Engineer: The target is a Sel1 repeat protein from Pseudomonadota, with this sequence: MVNDARGRAMVNLAEVAPLICVPLNREDLDFLVKADAGSADAQNDIGQLFSNAGKPKIALYWLEQAARQGHADAMQWLGRCYIGGEGVPKNKNIGFMWIAKAAAHGHVIAQAQMQDSFTFRLQQV

The starting design is an antibody Fv: VH: QVQLVQSGAEVKKPGASVKVSCKAFGYTFTDYFMHWVRQAPGQGLEWVGWIFPGSGSTRYAQKFQGRVTMTRDTSISTAYMELSRLRSDDTAVYYCARSDFLDIGSLDSWGQGTMVTVSS VL: DIQMTQSPSSVSASVGDRVTIACQASQYIRYALNWYQQRPGKAPQLLIYKISTLQSGVPSRFSGSGSGTDFTLTINSLQPEDFATYYCQQAYSLPVTFGGGTKLEIK

Structure prediction before any mutation:
């Protein structure tokens, strides 16, 4: 797949191929274009679209892109994926590291999760 | 099977307090959030707050801050909500409901409700 | 606080009909939108979470859609047991908040 580093490539075919089985409206396609162009908001939105469509591996690709740009909602969602094992093997340490980052960026739900994260982690061991 | 069983109906006078219980069955009580939600007769749903039974930490809706106390007894898997200085507009059915730690706002199991009537 | 506005407040329909219920959030809530069904005299029950994911045991005639601030619950081929009040709810921020409800009456 040709990347953004070489100029504007078409959408990554590996990430788009599963979309052929998922109907996308014009608004969804606009988000995909913006996500490919680097918009963290669009990357979060398309990542959550794929998650809701039962495509967790593809969802993680986009959520990780948005999270690395500091998108708090994407960080919180990515953390949930690691803790619950959606699209990746379960890893509570990585998951709570992402929840902690989301909380530091002001994510209200992540802040609540961090308040009890120590107790929760001990009970799940 | 997950089940939440609440205490029976209460009739109170204005200014009194009420304490409603919610006993949990069929899951690890300390791993899930327990919420309290009320519904006045003929009205919609209003979130009162939550407790995390594992730690005892709580969060209350601003409207109830200072009048509500949520507690639990982990030895009998029971959550409690106490509402003080009752007014007639506190008349409602009070529900307990649980949520997964990973999806705090999704109330996936509900108690049968406890009617609290505040009248003079 | 995030306000959730439902419409219509009530609707009458016949068995077999398709019914849609709208819900609007006062700000973006991403995918944190749930639906509850409350039958008369009963506690609410989680019907749909994350906009479109059916809770276990929920019939496939129920579906949810929407994004951002505008959401829809659809019931295809309405059944007599679907007589209930339906609430949307945001789980994006605290306090969690509910819509005002939509009462579905079966003709």
């Amino acid at each position: 797949m040709v990347n953004d580093a070489r100029g504007r490539a078409m959408v990554n075919l590996a990430e788009v191929a599963p979309l052929i089985c998922v109907p996308l409206n014009r608004e969804d396609l606009d988000f995909l274009v913006k996500a490919d162009a680097g918009s963290a908001d669009a990357q979060n939105d398309i990542g959550q679209l794929f998650s809701n469509a039962g495509k967790p591996k593809i969802a993680l690709y986009w959520l990780e892109q948005a999270a690395r740009q500091g998108h708090a909602d994407a960080m919180q969602w990515l953390g949930r994926c690691y803790i619950g094992g959606e699209g990746v093997p379960k890893n509570k340490n990585i998951g709570f590291m992402w929840i902690a980052k989301a909380a530091a960026h002001g994510h209200v739900i992540a802040q609540a999760q961090m308040q009890d994260s120590f107790t929760f982690r001990l009970q799940q061991v | 099977q997950v089940q939440l069983v609440q205490s029976g109906a209460e009739v109170k006078k204005p200014g009194a307090s009420v304490k409603v219980s919610c006993k949990a069955f069929g899951y690890t009580f300390t791993d899930y959030f327990m919420h309290w939600v009320r519904q006045a007769p003929g009205q919609g749903l209003e979130w009162v707050g939550w407790i995390f039974p594992g730690s005892g930490s709580t969060r209350y809706a601003q409207k109830f801050q200072g009048r509500v106390t949520m507690t639990r007894d982990t030895s009998i898997s029971t959550a409690y909500m106490e509402l003080s200085r009752l007014r007639s507009d506190d008349t409602a059915v009070y529900y307990c409901a649980r949520s997964d730690f990973l999806d705090i706002g999704s109330l996936d199991s509900w108690g049968q409700g406890t009617m609290v009537t505040v009248s003079s | 606080d995030i306000q959730m506005t439902q419409s219509p407040s009530s609707v009458s329909a016949s068995v077999g009909d398709r019914v849609t219920i709208a819900c609007q959030a006062s700000q973006y809530i991403r995918y944190a939108l749930n639906w509850y069904q409350q039958r008369p005299g009963k506690a609410p029950q989680l019907l749909i979470y994350k906009i479109s994911t059916l809770q276990s045991g929920v019939p496939s005639r129920f579906s949810g859609s929407g994004s951002g601030t505008d959401f829809t619950l659809t019931i295809n081929s309405l059944q007599p047991e679907d007589f209930a009040t339906y609430y949307c709810q945001q789980a994006y921020s605290l306090p969690v908040t509910f819509g005002g409800g939509t009462k579905l009456e079966i003709k």

Where do they meet?

Analyst: Mostly along the target's helices. The heavy-chain loops cover target residues from A112 to Q124, including Q113, D116 and F120, and also reach R80, I83 and F96. The light-chain loops meet the target's acidic D45 and D73, along with Q48, L49, N52, W77, V108 and I109. Numbering is sequential along each chain and follows no antibody scheme. All structures and binding effects here come from computation rather than measurement.

Engineer: What happens with heavy-chain F to Y at position 101 plus light-chain I to A at position 51?

Analyst: Predicted affinity is higher, and this design becomes the parent sequence, the base for further edits. Heavy-chain Y101 keeps phenylalanine's packing against target F96, Q113, D116 and F120, and its own backbone still hydrogen-bonds to Q113. It adds a hydrogen bond to the backbone of Q113, while light-chain R30 gains one to target H71. Light-chain position 51 has no lasting contact either way. The new hydroxyl is a plausible cause, but the paired edits cannot be separated.

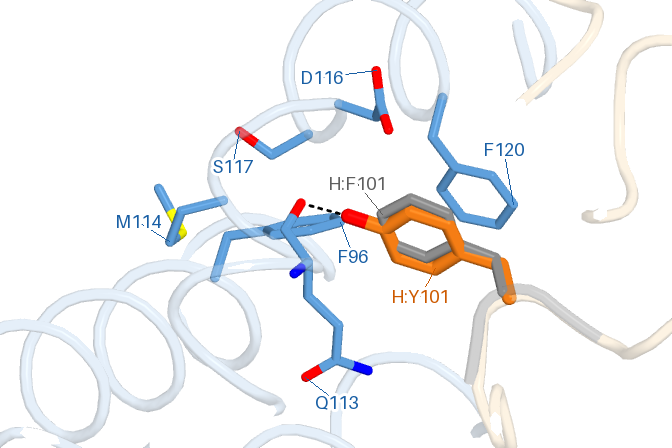
Heavy-chain F (gray) to Y (orange) at position 101, with target residues including F96, Q113 and F120 in blue. These views use one predicted model apiece and draw its polar contacts as dashes; the discussion ignores those that don't recur across predictions.

Engineer: And heavy-chain D to Q at position 31 with light-chain A to M at position 91?

Analyst: Predicted binding is greatly reduced, so neither is kept. Heavy-chain D31 hydrogen-bonds to target Q123 and Q124, and light-chain A91 just grazes target I109. The edited antibody cannot be placed reliably, leaving open whether altered hydrogen bonding or methionine's bulk is responsible.

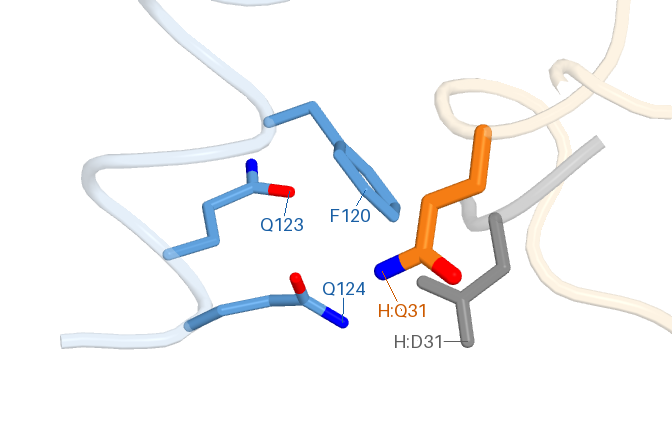
Heavy-chain D to Q at position 31, beside target F120, Q123 and Q124.

Engineer: What about light-chain R to Y at position 30?

Analyst: On this parent sequence it is far inferior by the score, and R30 stays. The arginine forms salt bridges with target D45 and D73, hydrogen-bonds to H71 and rests against N44. Tyrosine removes the charge, but with no trustworthy model of this complex, the contacts cannot establish the cause.

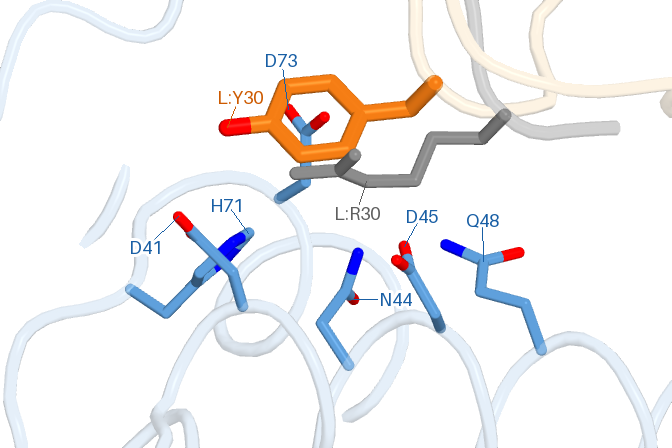
Light-chain R to Y at position 30, near target N44, D45, H71 and D73.

Engineer: How does heavy-chain F to Y at position 33 fare?

Analyst: The design is predicted to bind more tightly and becomes the parent sequence. Phenylalanine only brushes target D116, whereas tyrosine lies against it and hydrogen-bonds to both D116 and the backbone of target A112. The hydroxyl seems to give the ring useful polar partners, outweighing the hydrogen bonds lost between heavy-chain D31 and target Q124 and between light-chain R30 and target H71.

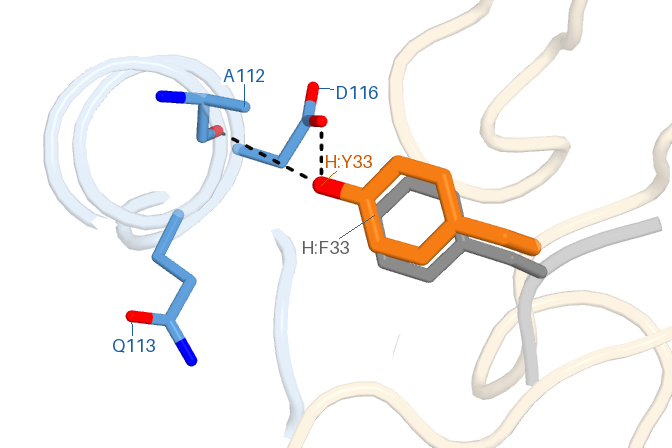
Heavy-chain F to Y at position 33, with target A112, Q113 and D116.

Engineer: And heavy-chain S to D at position 55?

Analyst: Predicted affinity is much lower, so serine remains. It hydrogen-bonds to target D116 and touches T119. The new arrangement is uncertain, but aspartate would replace a hydrogen-bond donor with a negative charge beside the acidic D116, making repulsion a likely explanation.

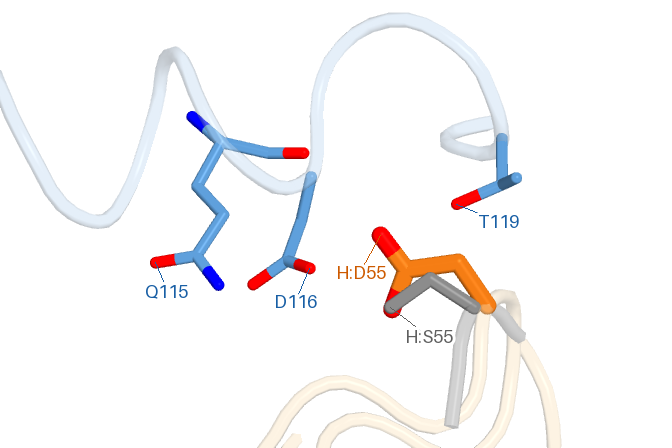
Heavy-chain S to D at position 55, overlaid on the parent sequence's pose beside target Q115, D116 and T119.

Engineer: What does light-chain Y to V at position 31 do?

Analyst: Predicted binding is reduced, and the edit is dropped. Tyrosine spreads across target Q48, L49 and N52. Valine keeps Q48 and N52 and picks up W77, but loses L49. A short, branched side chain probably covers this helix less well. Heavy-chain D31 regains its bond to target Q124 and light-chain R30 adds a salt bridge to target D41, without making up the difference.

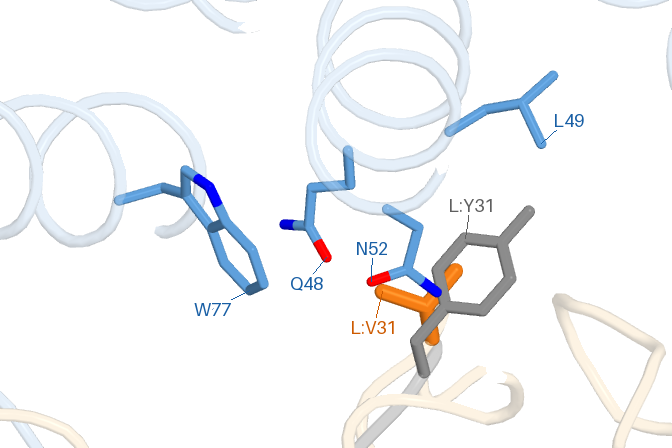
Light-chain Y to V at position 31, with target Q48, L49, N52 and W77.

Engineer: How about heavy-chain Y to R at position 101?

Analyst: That design is predicted to bind far more weakly and is set aside. Its contacts cannot be assigned with confidence. Tyrosine sits against target F96 and F120, and a flexible, charged arginine is probably a poor substitute for a ring among those aromatic neighbours.

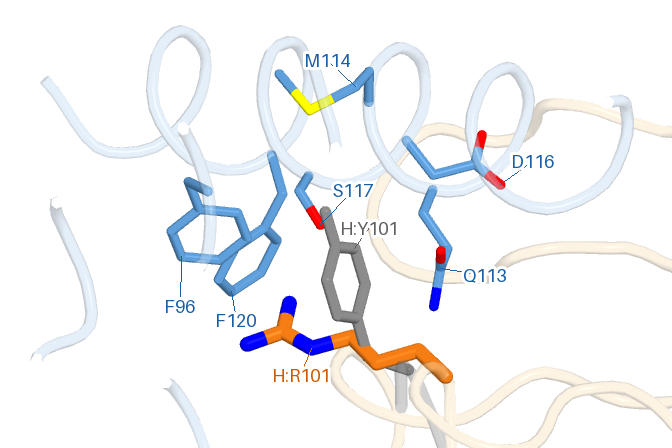
Heavy-chain Y to R at position 101, among target F96, Q113, D116 and F120.

Engineer: And heavy-chain F to N at position 52?

Analyst: Predicted affinity is far lower, so F52 stays. Its ring lies against target D116 and F120. No dependable placement emerges with asparagine, which is smaller and polar and presumably cannot supply the same broad, nonpolar surface.

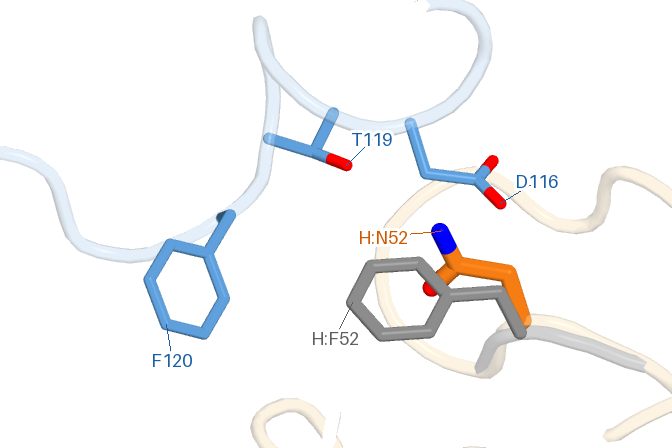
Heavy-chain F to N at position 52, superimposed on the parent sequence's pose near target D116, T119 and F120.

Engineer: What comes of heavy-chain T to W at position 30 together with light-chain K to L at position 50?

Analyst: The pair is inferior by the score and is not carried forward. Heavy-chain T30 has no persistent contact in the parent sequence, while W30 leans on target Q123. Light-chain L50 retains lysine's contact with target W77 and adds a hydrogen bond from its own backbone to target N52. Heavy-chain D103 also settles against target R80. These gains don't explain the decline, and neither edit can be blamed alone.

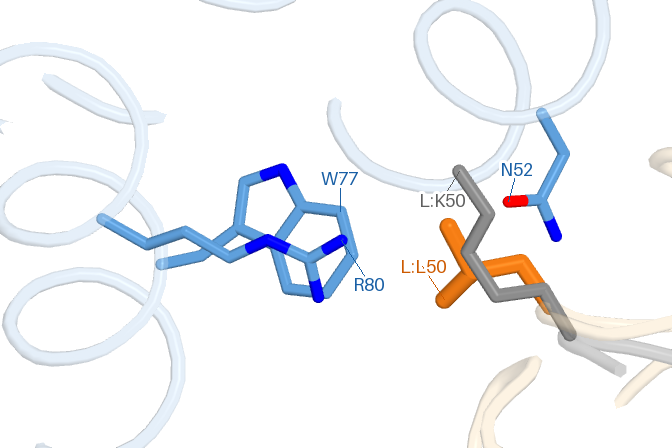
Light-chain K to L at position 50, with target N52, W77 and R80.

Engineer: What about light-chain R to Y at position 30 on the current parent sequence?

Analyst: Predicted binding is improved, and the edit is carried forward. Arginine's salt bridges to target D45 and D73 give way to hydrogen bonds with N44 and D73, and the ring lies along N44, D45 and Q48. Heavy-chain T30 also gains a hydrogen bond to target Q123. Packing and hydrogen bonding may compensate for the charge. Yet this design differs from the earlier light-chain Y30 design only by heavy-chain Y33, and the contacts don't account for the reversal. It could reflect sequence context or variability in the prediction.

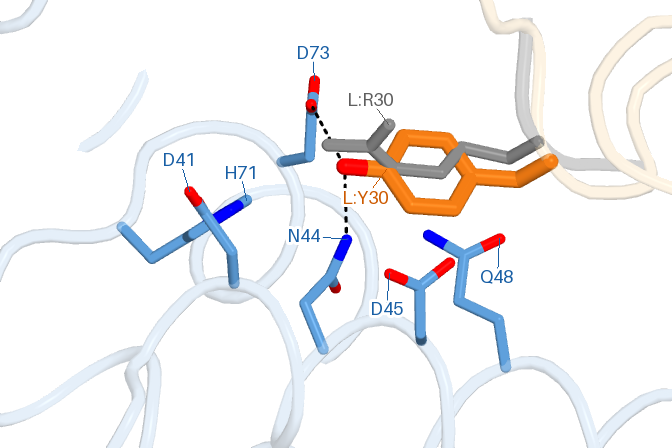
Light-chain R to Y at position 30, alongside target N44, D45, Q48 and D73.

Engineer: And heavy-chain S to A at position 99?

Analyst: Predicted binding is essentially unchanged, and the parent sequence keeps serine. Neither residue consistently touches the target, so this hydroxyl appears to matter little.

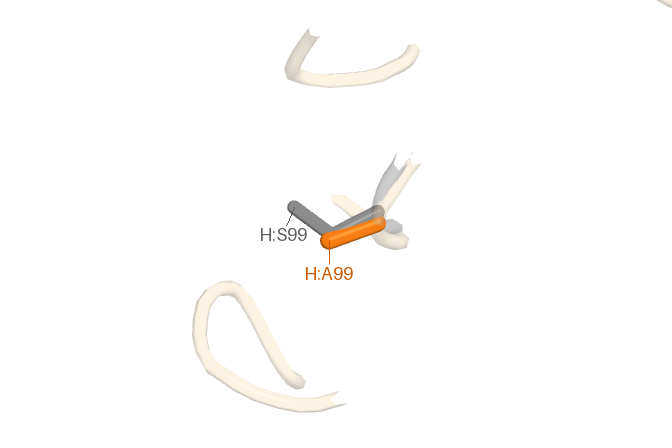
Heavy-chain S to A at position 99, with no target residue close enough to draw.

Engineer: How does heavy-chain Y to R at position 33 compare?

Analyst: It is far inferior by the score, so Y33 remains. Tyrosine hydrogen-bonds to target D116. Arginine could in principle pair with that acid, but no convincing complex emerges. Since both phenylalanine and tyrosine are accommodated here, ring shape may matter more than opposite charge.

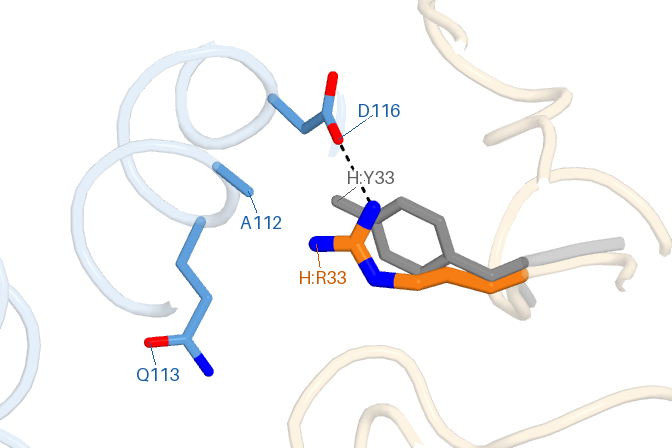
Heavy-chain Y to R at position 33, near target A112, Q113 and D116.

Engineer: What about heavy-chain I to N at position 104 with light-chain Y to W at position 92?

Analyst: Predicted binding is sharply reduced, and both are discarded. Heavy-chain I104 rests against target Q113, while light-chain Y92 touches and hydrogen-bonds to target D73. The new contacts are unresolved. Asparagine gives up nonpolar surface, and tryptophan adds bulk while removing the hydroxyl, so either or both could be responsible.

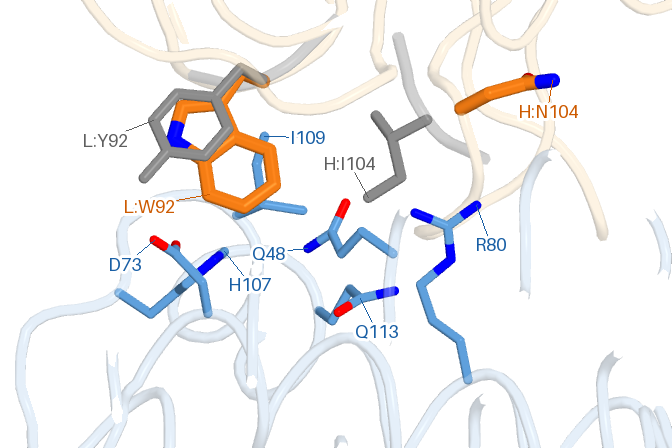
Light-chain Y to W at position 92 and heavy-chain I to N at position 104, overlaid on the parent sequence's pose near target D73, R80, I109 and Q113.

Engineer: And heavy-chain F to H at position 52?

Analyst: This design is predicted to bind much more weakly, and the parent sequence stands. Histidine still meets target D116 and touches T119, but loses F120. Heavy-chain T30 also loses its backbone hydrogen bond to target Q123, and heavy-chain S55 its contact with T119. Together with the asparagine result, this suggests that target F120 favors a hydrophobic partner, and that a smaller, polar ring is insufficient.

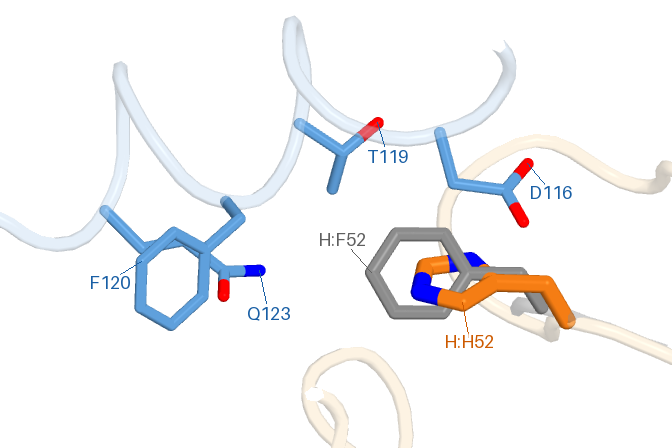
Heavy-chain F to H at position 52, with target D116, T119, F120 and Q123.

Engineer: What happens with heavy-chain Y to I at position 101?

Analyst: Predicted affinity is much lower, so tyrosine is retained. The binding geometry is uncertain, but isoleucine has neither a ring to lay against target F96 and F120 nor a hydroxyl for the Q113 backbone. Given the arginine result too, the preference seems to be for an aromatic side chain, beyond simple length or hydrophobicity.

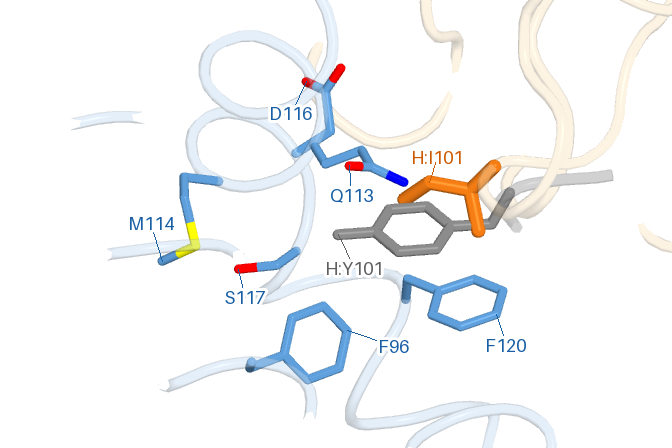
Heavy-chain Y to I at position 101, beside target F96, Q113, D116 and F120.

Engineer: And light-chain Y to S at position 31?

Analyst: Predicted binding is greatly reduced, and Y31 stays. Serine hardly reaches target Q48 and N52 and loses L49. Heavy-chain D103 loses its salt bridge to target R80, heavy-chain S57 loses contact with target Q115, and light-chain K50 comes close to the similarly charged R80. As with valine, a smaller side chain probably leaves this surface poorly covered.

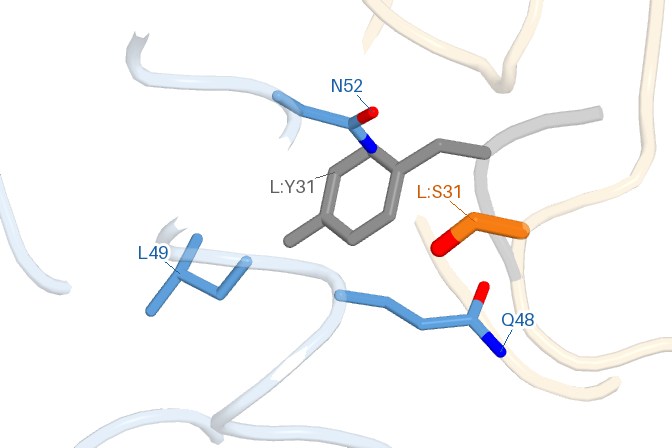
Light-chain Y to S at position 31, with target Q48, L49 and N52.

Engineer: Which design is best overall?

Analyst: The one with heavy-chain Y33 and Y101 and light-chain Y30 and A51. Its predicted affinity is far higher than the starting design's, with moderate confidence in the modelled interface. Its sequence is: VH: QVQLVQSGAEVKKPGASVKVSCKAFGYTFTDYYMHWVRQAPGQGLEWVGWIFPGSGSTRYAQKFQGRVTMTRDTSISTAYMELSRLRSDDTAVYYCARSDYLDIGSLDSWGQGTMVTVSS VL: DIQMTQSPSSVSASVGDRVTIACQASQYIYYALNWYQQRPGKAPQLLIYKASTLQSGVPSRFSGSGSGTDFTLTINSLQPEDFATYYCQQAYSLPVTFGGGTKLEIK

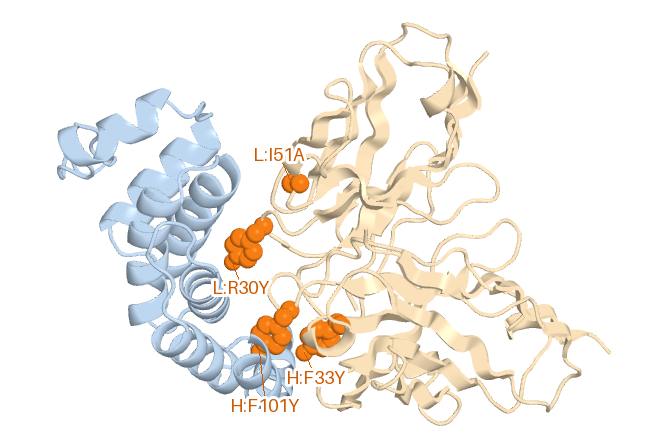
The whole final complex, with the target pale blue, the antibody pale orange and side chains that differ from the start as orange spheres.

Engineer: So what does this target want from a binder?

Analyst: The predictions favor aromatic rings against its helices, with hydroxyls where polar partners are within reach. That means tyrosine at heavy-chain 101 for target F96, Q113 and F120, and phenylalanine at heavy-chain 52 for F120. Around target D116, they favor neutral hydrogen-bond donors: heavy-chain Y33, S55 and S57, though the last is never varied. Light-chain Y31 covers target Q48, L49 and N52, while light-chain Y30 and Y92 hydrogen-bond to target D73. Support for those two is less firm, since Y30 has opposite outcomes and Y92 changes only in a pair.

The predictions disfavor an acid at heavy-chain 55, arginine at heavy-chain 33 or 101, isoleucine at heavy-chain 101, smaller polar residues at heavy-chain 52 and short side chains at light-chain 31.